Designing a minibinder against a phosphopantetheine binding protein

A binder at this site has to cover a chemically mixed surface. Aromatic and aliphatic side chains lie beside a glycine-rich loop with exposed backbone, two arginines and an aspartate. The problem is to bury the greasy parts while leaving the polar groups with partners or with water. The target was a phosphopantetheine binding protein, possibly one domain of it, and the binder had 84 residues. All structures and binding effects described here were computed, not measured.

Target sequence: MDSLGHDIAKLWAQHLECAEVGVDDDFFTLGGNSLSGIKIIDQVAEEYGVRLSVRDFYLAQTPARVAALIEQGRAAA

Starting binder: SPGVDALAKAGKRLAQSEEDEEFFAKLVEIGKKASTLEDIAKEIAKVFPDKDIRGLGLWFIWPFMFPDQEERREELMKLIKELQ

Backbone model:
């Protein structure tokens, strides 16, 4: 969880052009919109083999929760 | 119409279920007939009974219909809260 959550936080940082993102930082508070969210969803699918639904991404809000979704998707695969 | 076309393309690519397909199709229809943020929010409230889906709908459609309007982000987030 710790390493994956931090990796996802780096994706937040890259796509939102933020200097630092914590694993509990809210995507919307950092200025995320659906276009940046789509780019993150695509990159997660490419890097982890898990395609998150837009709804699940929207409700997760944070890198830590997105990391949990990715782990759940990998376990089900 | 370029915003609606982009919305439709994104929905096709992102849909993972028939429920997703219906969700995006409804957003496309709303984008065709409403042109202001307030009218789009009204249509979303009529079409989607689930409060979480209403917020998702408005959040998703926003950058397609109103590109380069980040100065209105606080207005958007307030409307999302009112829908939920």
């Amino acid at each position: 969880m710790d390493s994956l959550g931090h990796d996802i936080a780096k994706l937040w940082a890259q796509h939102l052009e933020c200097a630092e993102v914590g694993v509990d930082d809210d995507f919307f508070t950092l200025g995320g919109n659906s276009l940046s969210g789509i780019k993150i969803i695509d990159q997660v699918a490419e890097e982890y083999g898990v395609r998150l639904s837009v709804r699940d991404f929207y409700l997760a809000q944070t890198p830590a929760r997105v990391a949990a979704l990715i782990e759940q998707g990998r376990a089900a695969a | 119409s370029p915003g609606v076309d982009a919305l439709a393309k994104a929905g096709k690519r992102l849909a993972q279920s028939e429920e997703d397909e219906e969700f995006f199709a409804k957003l496309v229809e709303i984008g065709k007939k409403a042109s202001t943020l307030e009218d789009i929010a009204k249509e979303i409230a009529k079409v989607f009974p689930d409060k979480d889906i209403r917020g998702l709908g408005l959040w998703f459609i926003w950058p397609f219909m109103f590109p380069d309007q980040e100065e209105r982000r606080e207005e958007l987030m307030k409307l999302i809260k009112e829908l939920q």

In the starting model, the binder's fourth helix supplied L56, W59, F60, P63 and F64 to the interface. Its first helix reached the target through R13 and L14, and its fifth through R73 and M77. Each design was made from the best design so far and compared with it.

With R13->N + G55->S in place, the binder was predicted to bind worse. R13, in the first helix, had formed a salt bridge with target D42, although it also lay near the like-charged target R51. Asparagine made no steady contact. Serine in the fourth helix packed on target Y58, which glycine had only grazed, while binder W59 lost target F57. The broken salt bridge was a plausible cost, but the two substitutions could not be separated.

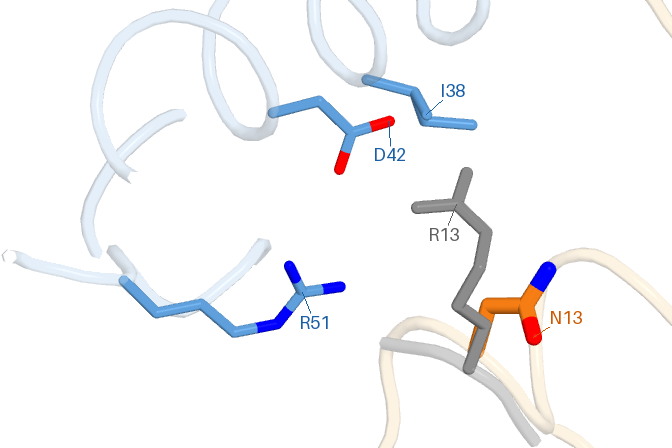
R13->N near target I38, D42 and R51, with the old side chain in gray, the new one in orange and target residues in blue. Each close-up shows one of several predicted models, with close polar atoms joined by dashes; the description keeps to bonds found in a majority of the models.

With P67->D, predicted affinity stayed about where it was. Neither residue at this loop position touched the target steadily. Binder W62 gained a contact with target N33, and binder R73 lost its hydrogen bond to target G32. With no clear gain, the starting design was kept.

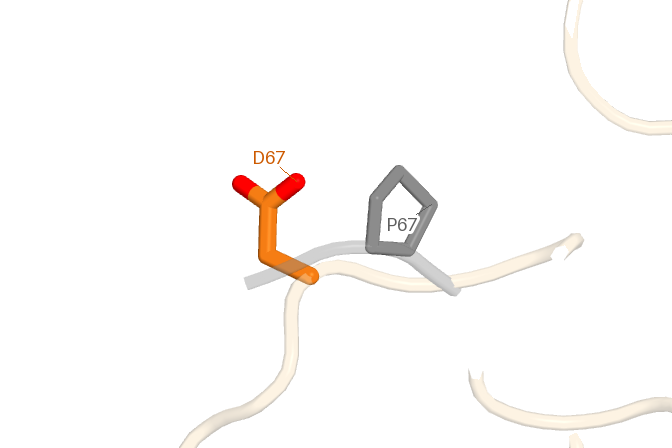
P67->D, with no target residue close enough to be drawn.

In silico, F64->I lowered affinity. The phenylalanine in the fourth helix had packed on target L35, whereas isoleucine only brushed target S34 and L35. Binder P63 picked up target S34, apparently without making up the loss. Hydrophobic character alone seemed insufficient here, perhaps because the shorter, branched side chain lacked the ring's reach.

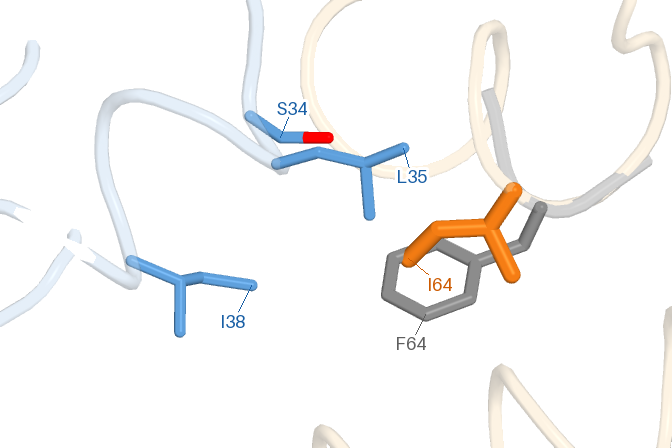
F64->I beside target S34, L35 and I38.

L56->F seemed to leave modelled affinity essentially intact. Both side chains packed on target V54, R55 and Y58. Binder W59 traded target F57 for V54, and binder L76 reached target F28. There appeared to be room for a ring but no reward for it, and leucine stayed.

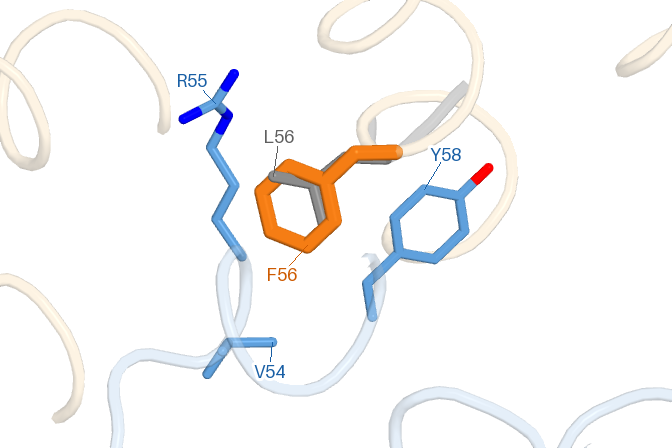
L56->F beside target V54, R55 and Y58.

The F60->Q variant was predicted to bind far worse. Glutamine kept the backbone hydrogen bond to target S34, and binder W59 gained one too, but the ring's packing on target S34, I38 and V54 disappeared. A polar amide was presumably a poor cover for the hydrocarbon side chains of that isoleucine and valine.

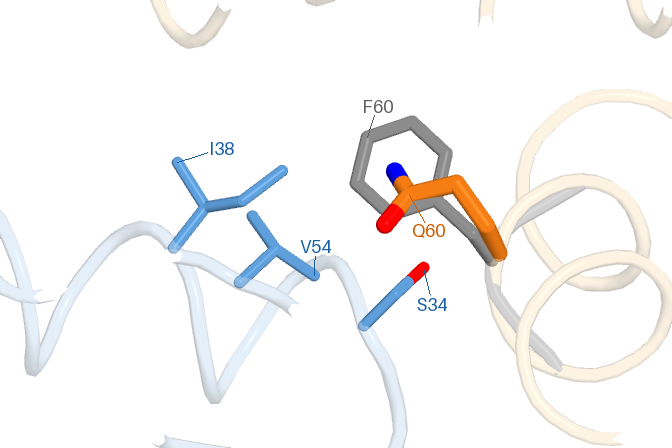
F60->Q beside target S34, I38 and V54.

R73->M left computed binding roughly level, and it was not kept. From the fifth helix, arginine had hydrogen-bonded to the backbone of target F28 and G32 and packed on target G31. Methionine retained only the packing, while binder W59 gained a hydrogen bond to the backbone of target G32. The arginine's hydrogen bonds therefore looked dispensable.

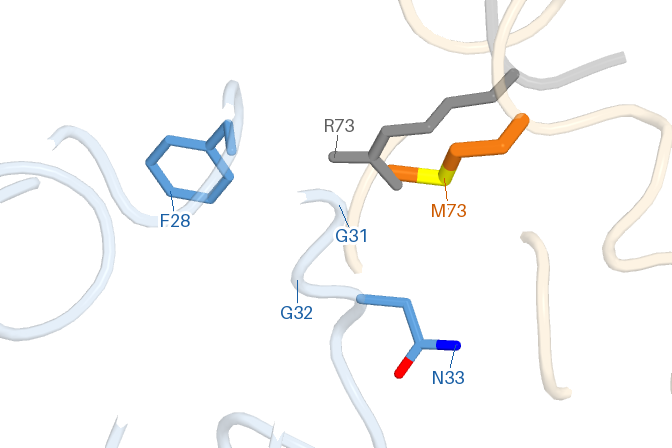
R73->M beside target F28, G31, G32 and N33.

With L56->V + R73->F, the binder was predicted to bind better. Valine kept target R55 and Y58 but gave up V54. Phenylalanine replaced the arginine's hydrogen bonds with packing across target F28, G31, G32 and N33. Glycines leave the backbone accessible, which can suit a flat ring. Binder W59 also gained a hydrogen bond to the backbone of target G32, and binder P63 packed on target S34. This comparison could not divide the credit, and both substitutions were carried forward in the new best design so far.

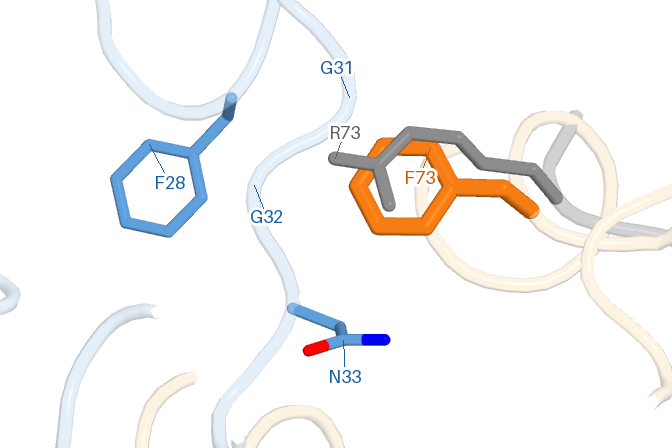
R73->F beside target F28, G31, G32 and N33.

After G55->P + F73->L, expected affinity fell sharply. Before the change, G55 had grazed target Y58 and F73 had covered target F28 and the glycine loop. The variant could not be placed on the target with confidence, so it offered no contacts to interpret. Proline might have distorted the fourth helix, leucine might have been a poor replacement for the ring, or both.

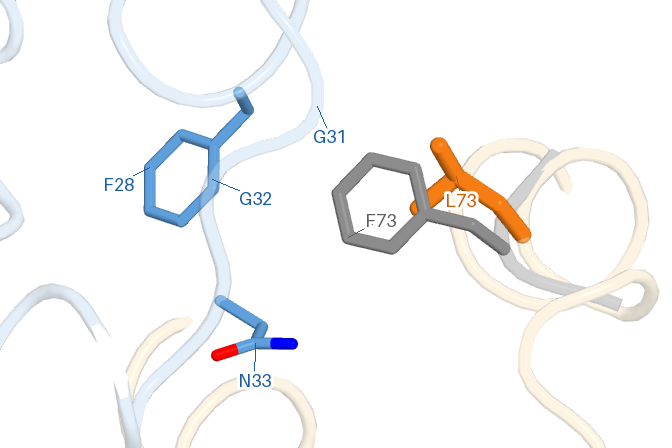
F73->L with target F28, G31, G32 and N33.

In the model, V56->P greatly lowered affinity, even though proline still packed on target R55 and Y58. Binder W59 and I80 gained contacts, but binder Q16 lost target S53, binder D52 lost target L59, and W59 lost its hydrogen bond to target G32. Proline lacks the backbone amide hydrogen that helices use, so a disturbed helix could explain these scattered changes.

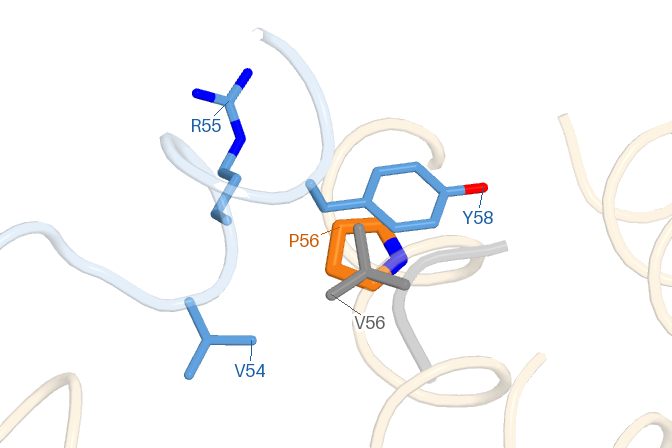
V56->P beside target V54, R55 and Y58.

R13->I seemed to diminish predicted affinity severely. Isoleucine made no steady contact, and the salt bridge to target D42 was gone. Binder Q16 also lost target S53, and binder W59 and F73 both lost target G32. Because this substitution was made alone, it suggested that the arginine's pairing with the aspartate outweighed any repulsion from target R51.

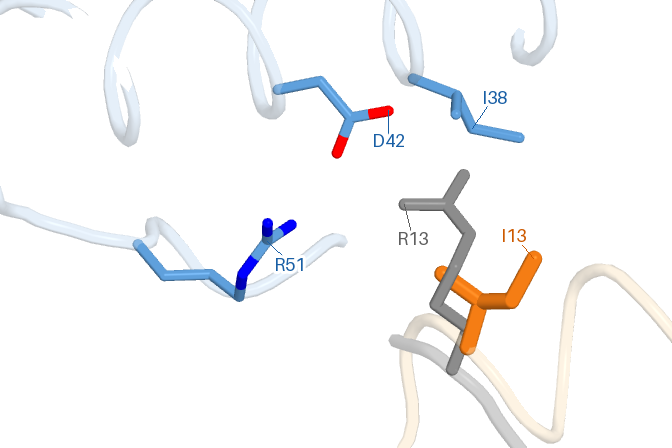
R13->I near target I38, D42 and R51.

The Q16->K + D52->S variant was expected to bind far worse. Lysine, in a binder loop, kept the hydrogen bond to the backbone of target R51 and the packing on target S53, but no longer packed on R51. Serine in the fourth helix exchanged packing on target L59 for a hydrogen bond to target R55. Binder P63 and F64 lost target S34 and I38, respectively. Both substitutions made the binder more positive near target arginines, a possible cost that could not be assigned to either alone.

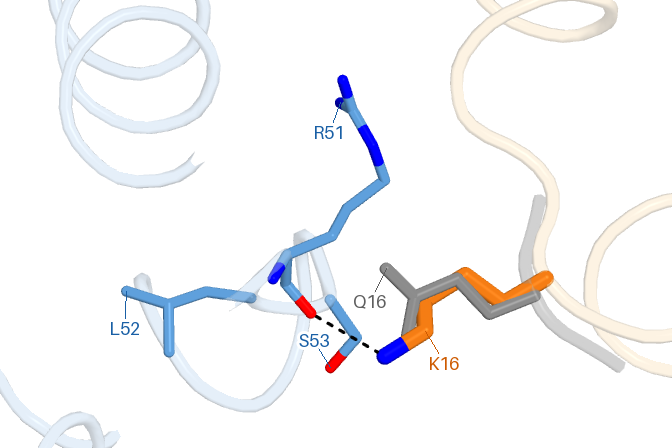
Q16->K beside target R51, L52 and S53.

F24->H sent computed binding far down. The phenylalanine, in the second helix, had packed on target V54, and the variant had no reliable bound position. The more polar histidine may have suited that valine poorly or unsettled the binder's own packing, but there were no new contacts to say which.

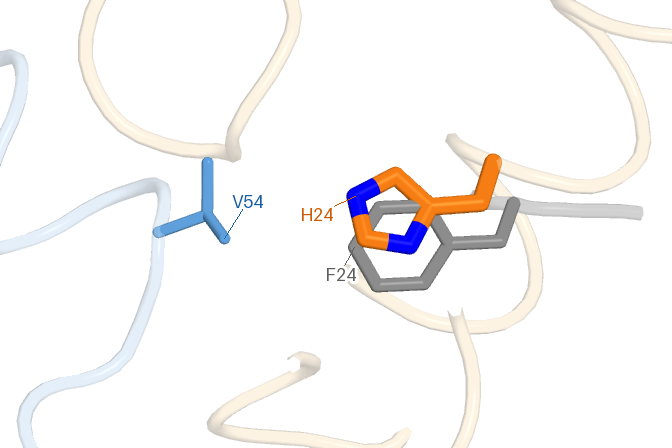
F24->H near target V54, with the variant laid onto the earlier design's pose.

With I53->D in place, the binder was predicted to bind better. Isoleucine in the fourth helix had merely packed against target R55, whereas aspartate formed a salt bridge with it. Binder D50 and D52 now bridged to the same arginine. The gain probably came from answering its positive charge with a cluster of carboxylates. D53 joined V56 and F73 in the best design so far.

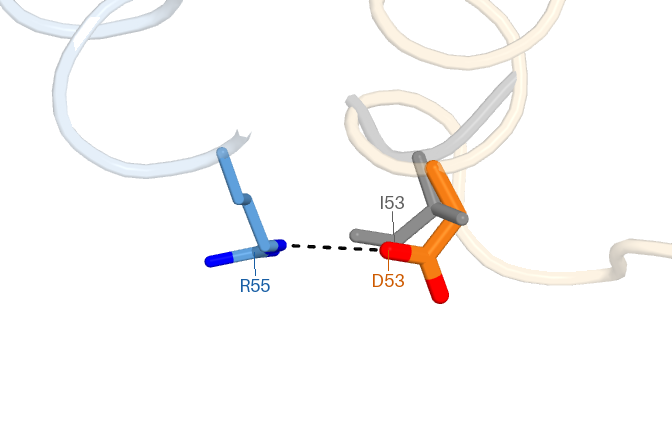
I53->D beside target R55.

With D53->G + F73->P, predicted affinity dropped steeply. Glycine lost the salt bridge and hardly reached target R55, and proline kept only target G31 of the ring's partners. Binder V56 lost target R55, and binder W59 lost its hydrogen bonds to target G32 and S34. Both new residues also tend to destabilize helices, so several explanations were possible.

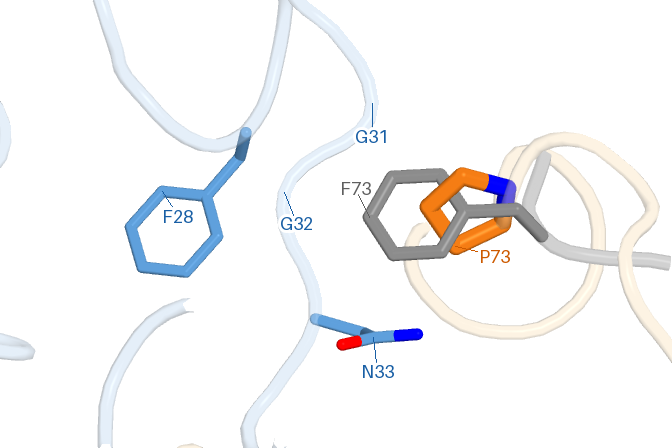
F73->P beside target F28, G31, G32 and N33.

In silico, M77->F lowered affinity by a large margin. Both residues packed on target F28 from the fifth helix, so the contacts did not explain the result. A rigid ring may simply have fitted less well than flexible methionine.

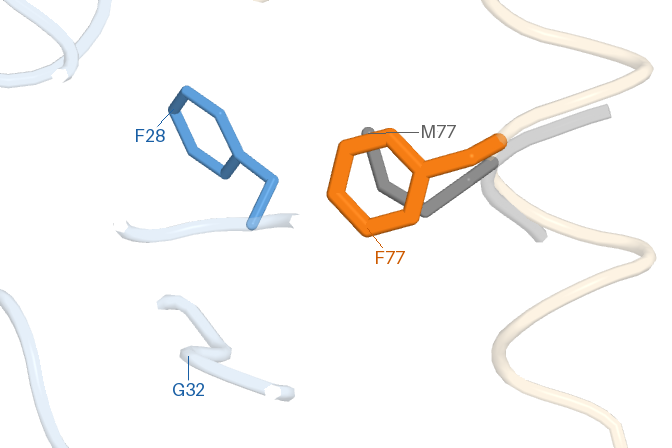
M77->F beside target F28 and G32.

F73->R appeared to weaken modelled binding greatly. The restored arginine again hydrogen-bonded to the backbone of target F28 and G32 and packed on target G31, but the ring's broad coverage was lost. Binder Q16, W59 and W62 lost contacts with target S53, G32 and N33, respectively. This reversal isolated the value of F73 in this background. Since methionine had only matched arginine earlier, the advantage probably lay in the ring's broad face more than in removing a charge.

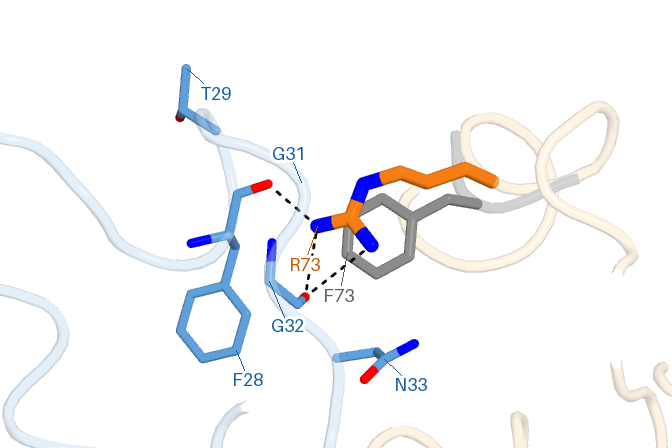
F73->R beside target F28, T29, G31, G32 and N33.

The R13->K + F60->W variant was predicted to bind far worse. Lysine kept the salt bridge to target D42, and tryptophan kept the backbone hydrogen bond to target S34 and the packing on target S34, I38 and V54. Target N33 gained binder P63 and lost binder F73. Such similar contacts did not account for the drop, and neither substitution could be singled out.

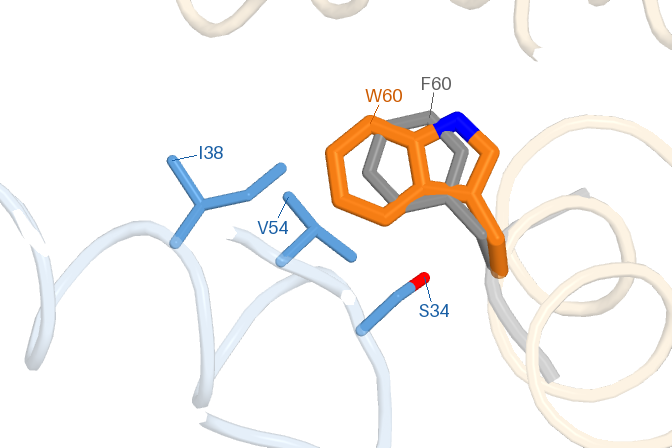
F60->W beside target S34, I38 and V54.

P63->F brought computed binding far below that of the best design so far. Proline had sat against target S34 and L35, and the variant yielded no trustworthy bound arrangement. The large ring may have crowded a close approach, or the fourth helix may have needed the shape that proline gave it.

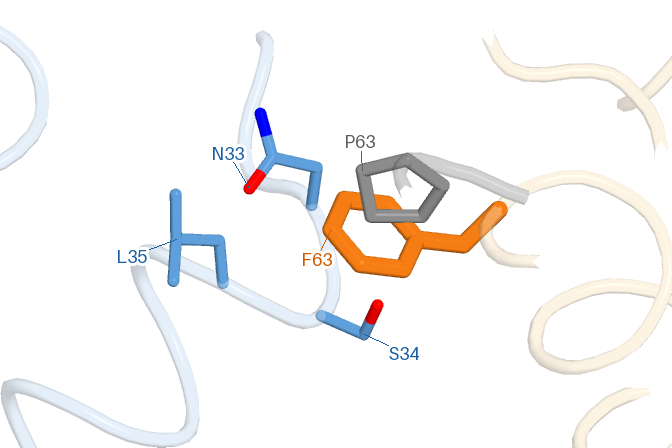
P63->F with target N33, S34 and L35.

With G55->F + I80->V, the binder was expected to bind far worse. Both original residues had lightly touched target Y58. Phenylalanine instead packed on target F28, and valine made no steady contact. Binder V56 and F60 gained target L59 and Y58, respectively, but binder W59 lost target F27 and both its packing and its hydrogen bond with target S34. The new ring may have displaced the tryptophan, although it was not tested alone.

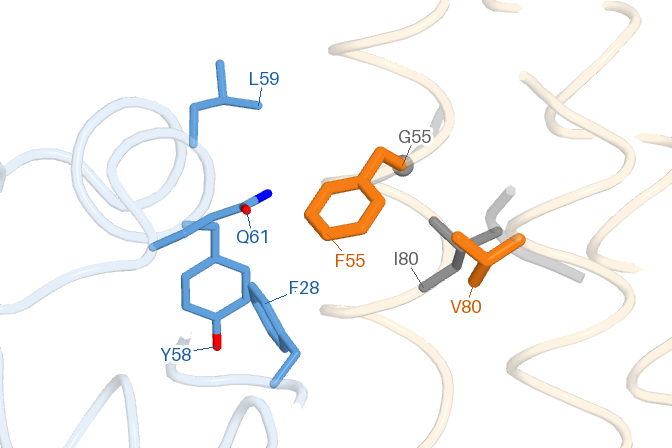
G55->F + I80->V near target F28, Y58, L59 and Q61.

The best design overall carried I53->D + L56->V + R73->F. It was predicted to bind far better than the starting design, and its modelled interface was confident.

Final binder: SPGVDALAKAGKRLAQSEEDEEFFAKLVEIGKKASTLEDIAKEIAKVFPDKDDRGVGLWFIWPFMFPDQEERFEELMKLIKELQ

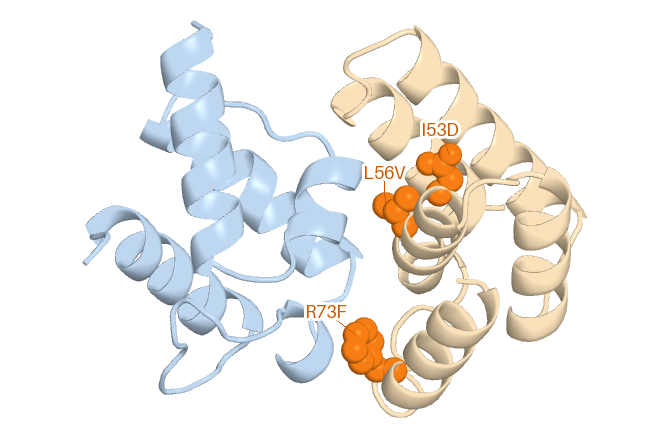
The final complex, with the target in pale blue, the binder in pale orange and the side chains that differ from the start as orange spheres.

For this target, the predictions favored a hydrophobic center flanked by complementary charges. Binder W59, never itself substituted, packed among target F27, F28, N33, S34, F57 and Y58. Around it, the preferred binder residues were phenylalanines: F60 on target I38 and V54, F24 on target V54, F64 on target L35, and F73 across target F28 and the glycine loop. Compact P63 suited target S34 and L35, and flexible M77 suited target F28. Binder position 56 accepted several hydrophobic side chains, though not proline. For the charges, the predictions favored binder R13 opposite target D42, and binder D50, D52 and D53 around target R55.

They argued against polar replacements for the rings at binder positions 24, 60 and 73, against losing the charge at 13, and against added bulk at 63 and 77. New prolines in the binder's helices always accompanied large predicted losses. Every design that replaced binder G55 also fared worse, though always with a second substitution, so keeping that glycine was only a tentative preference.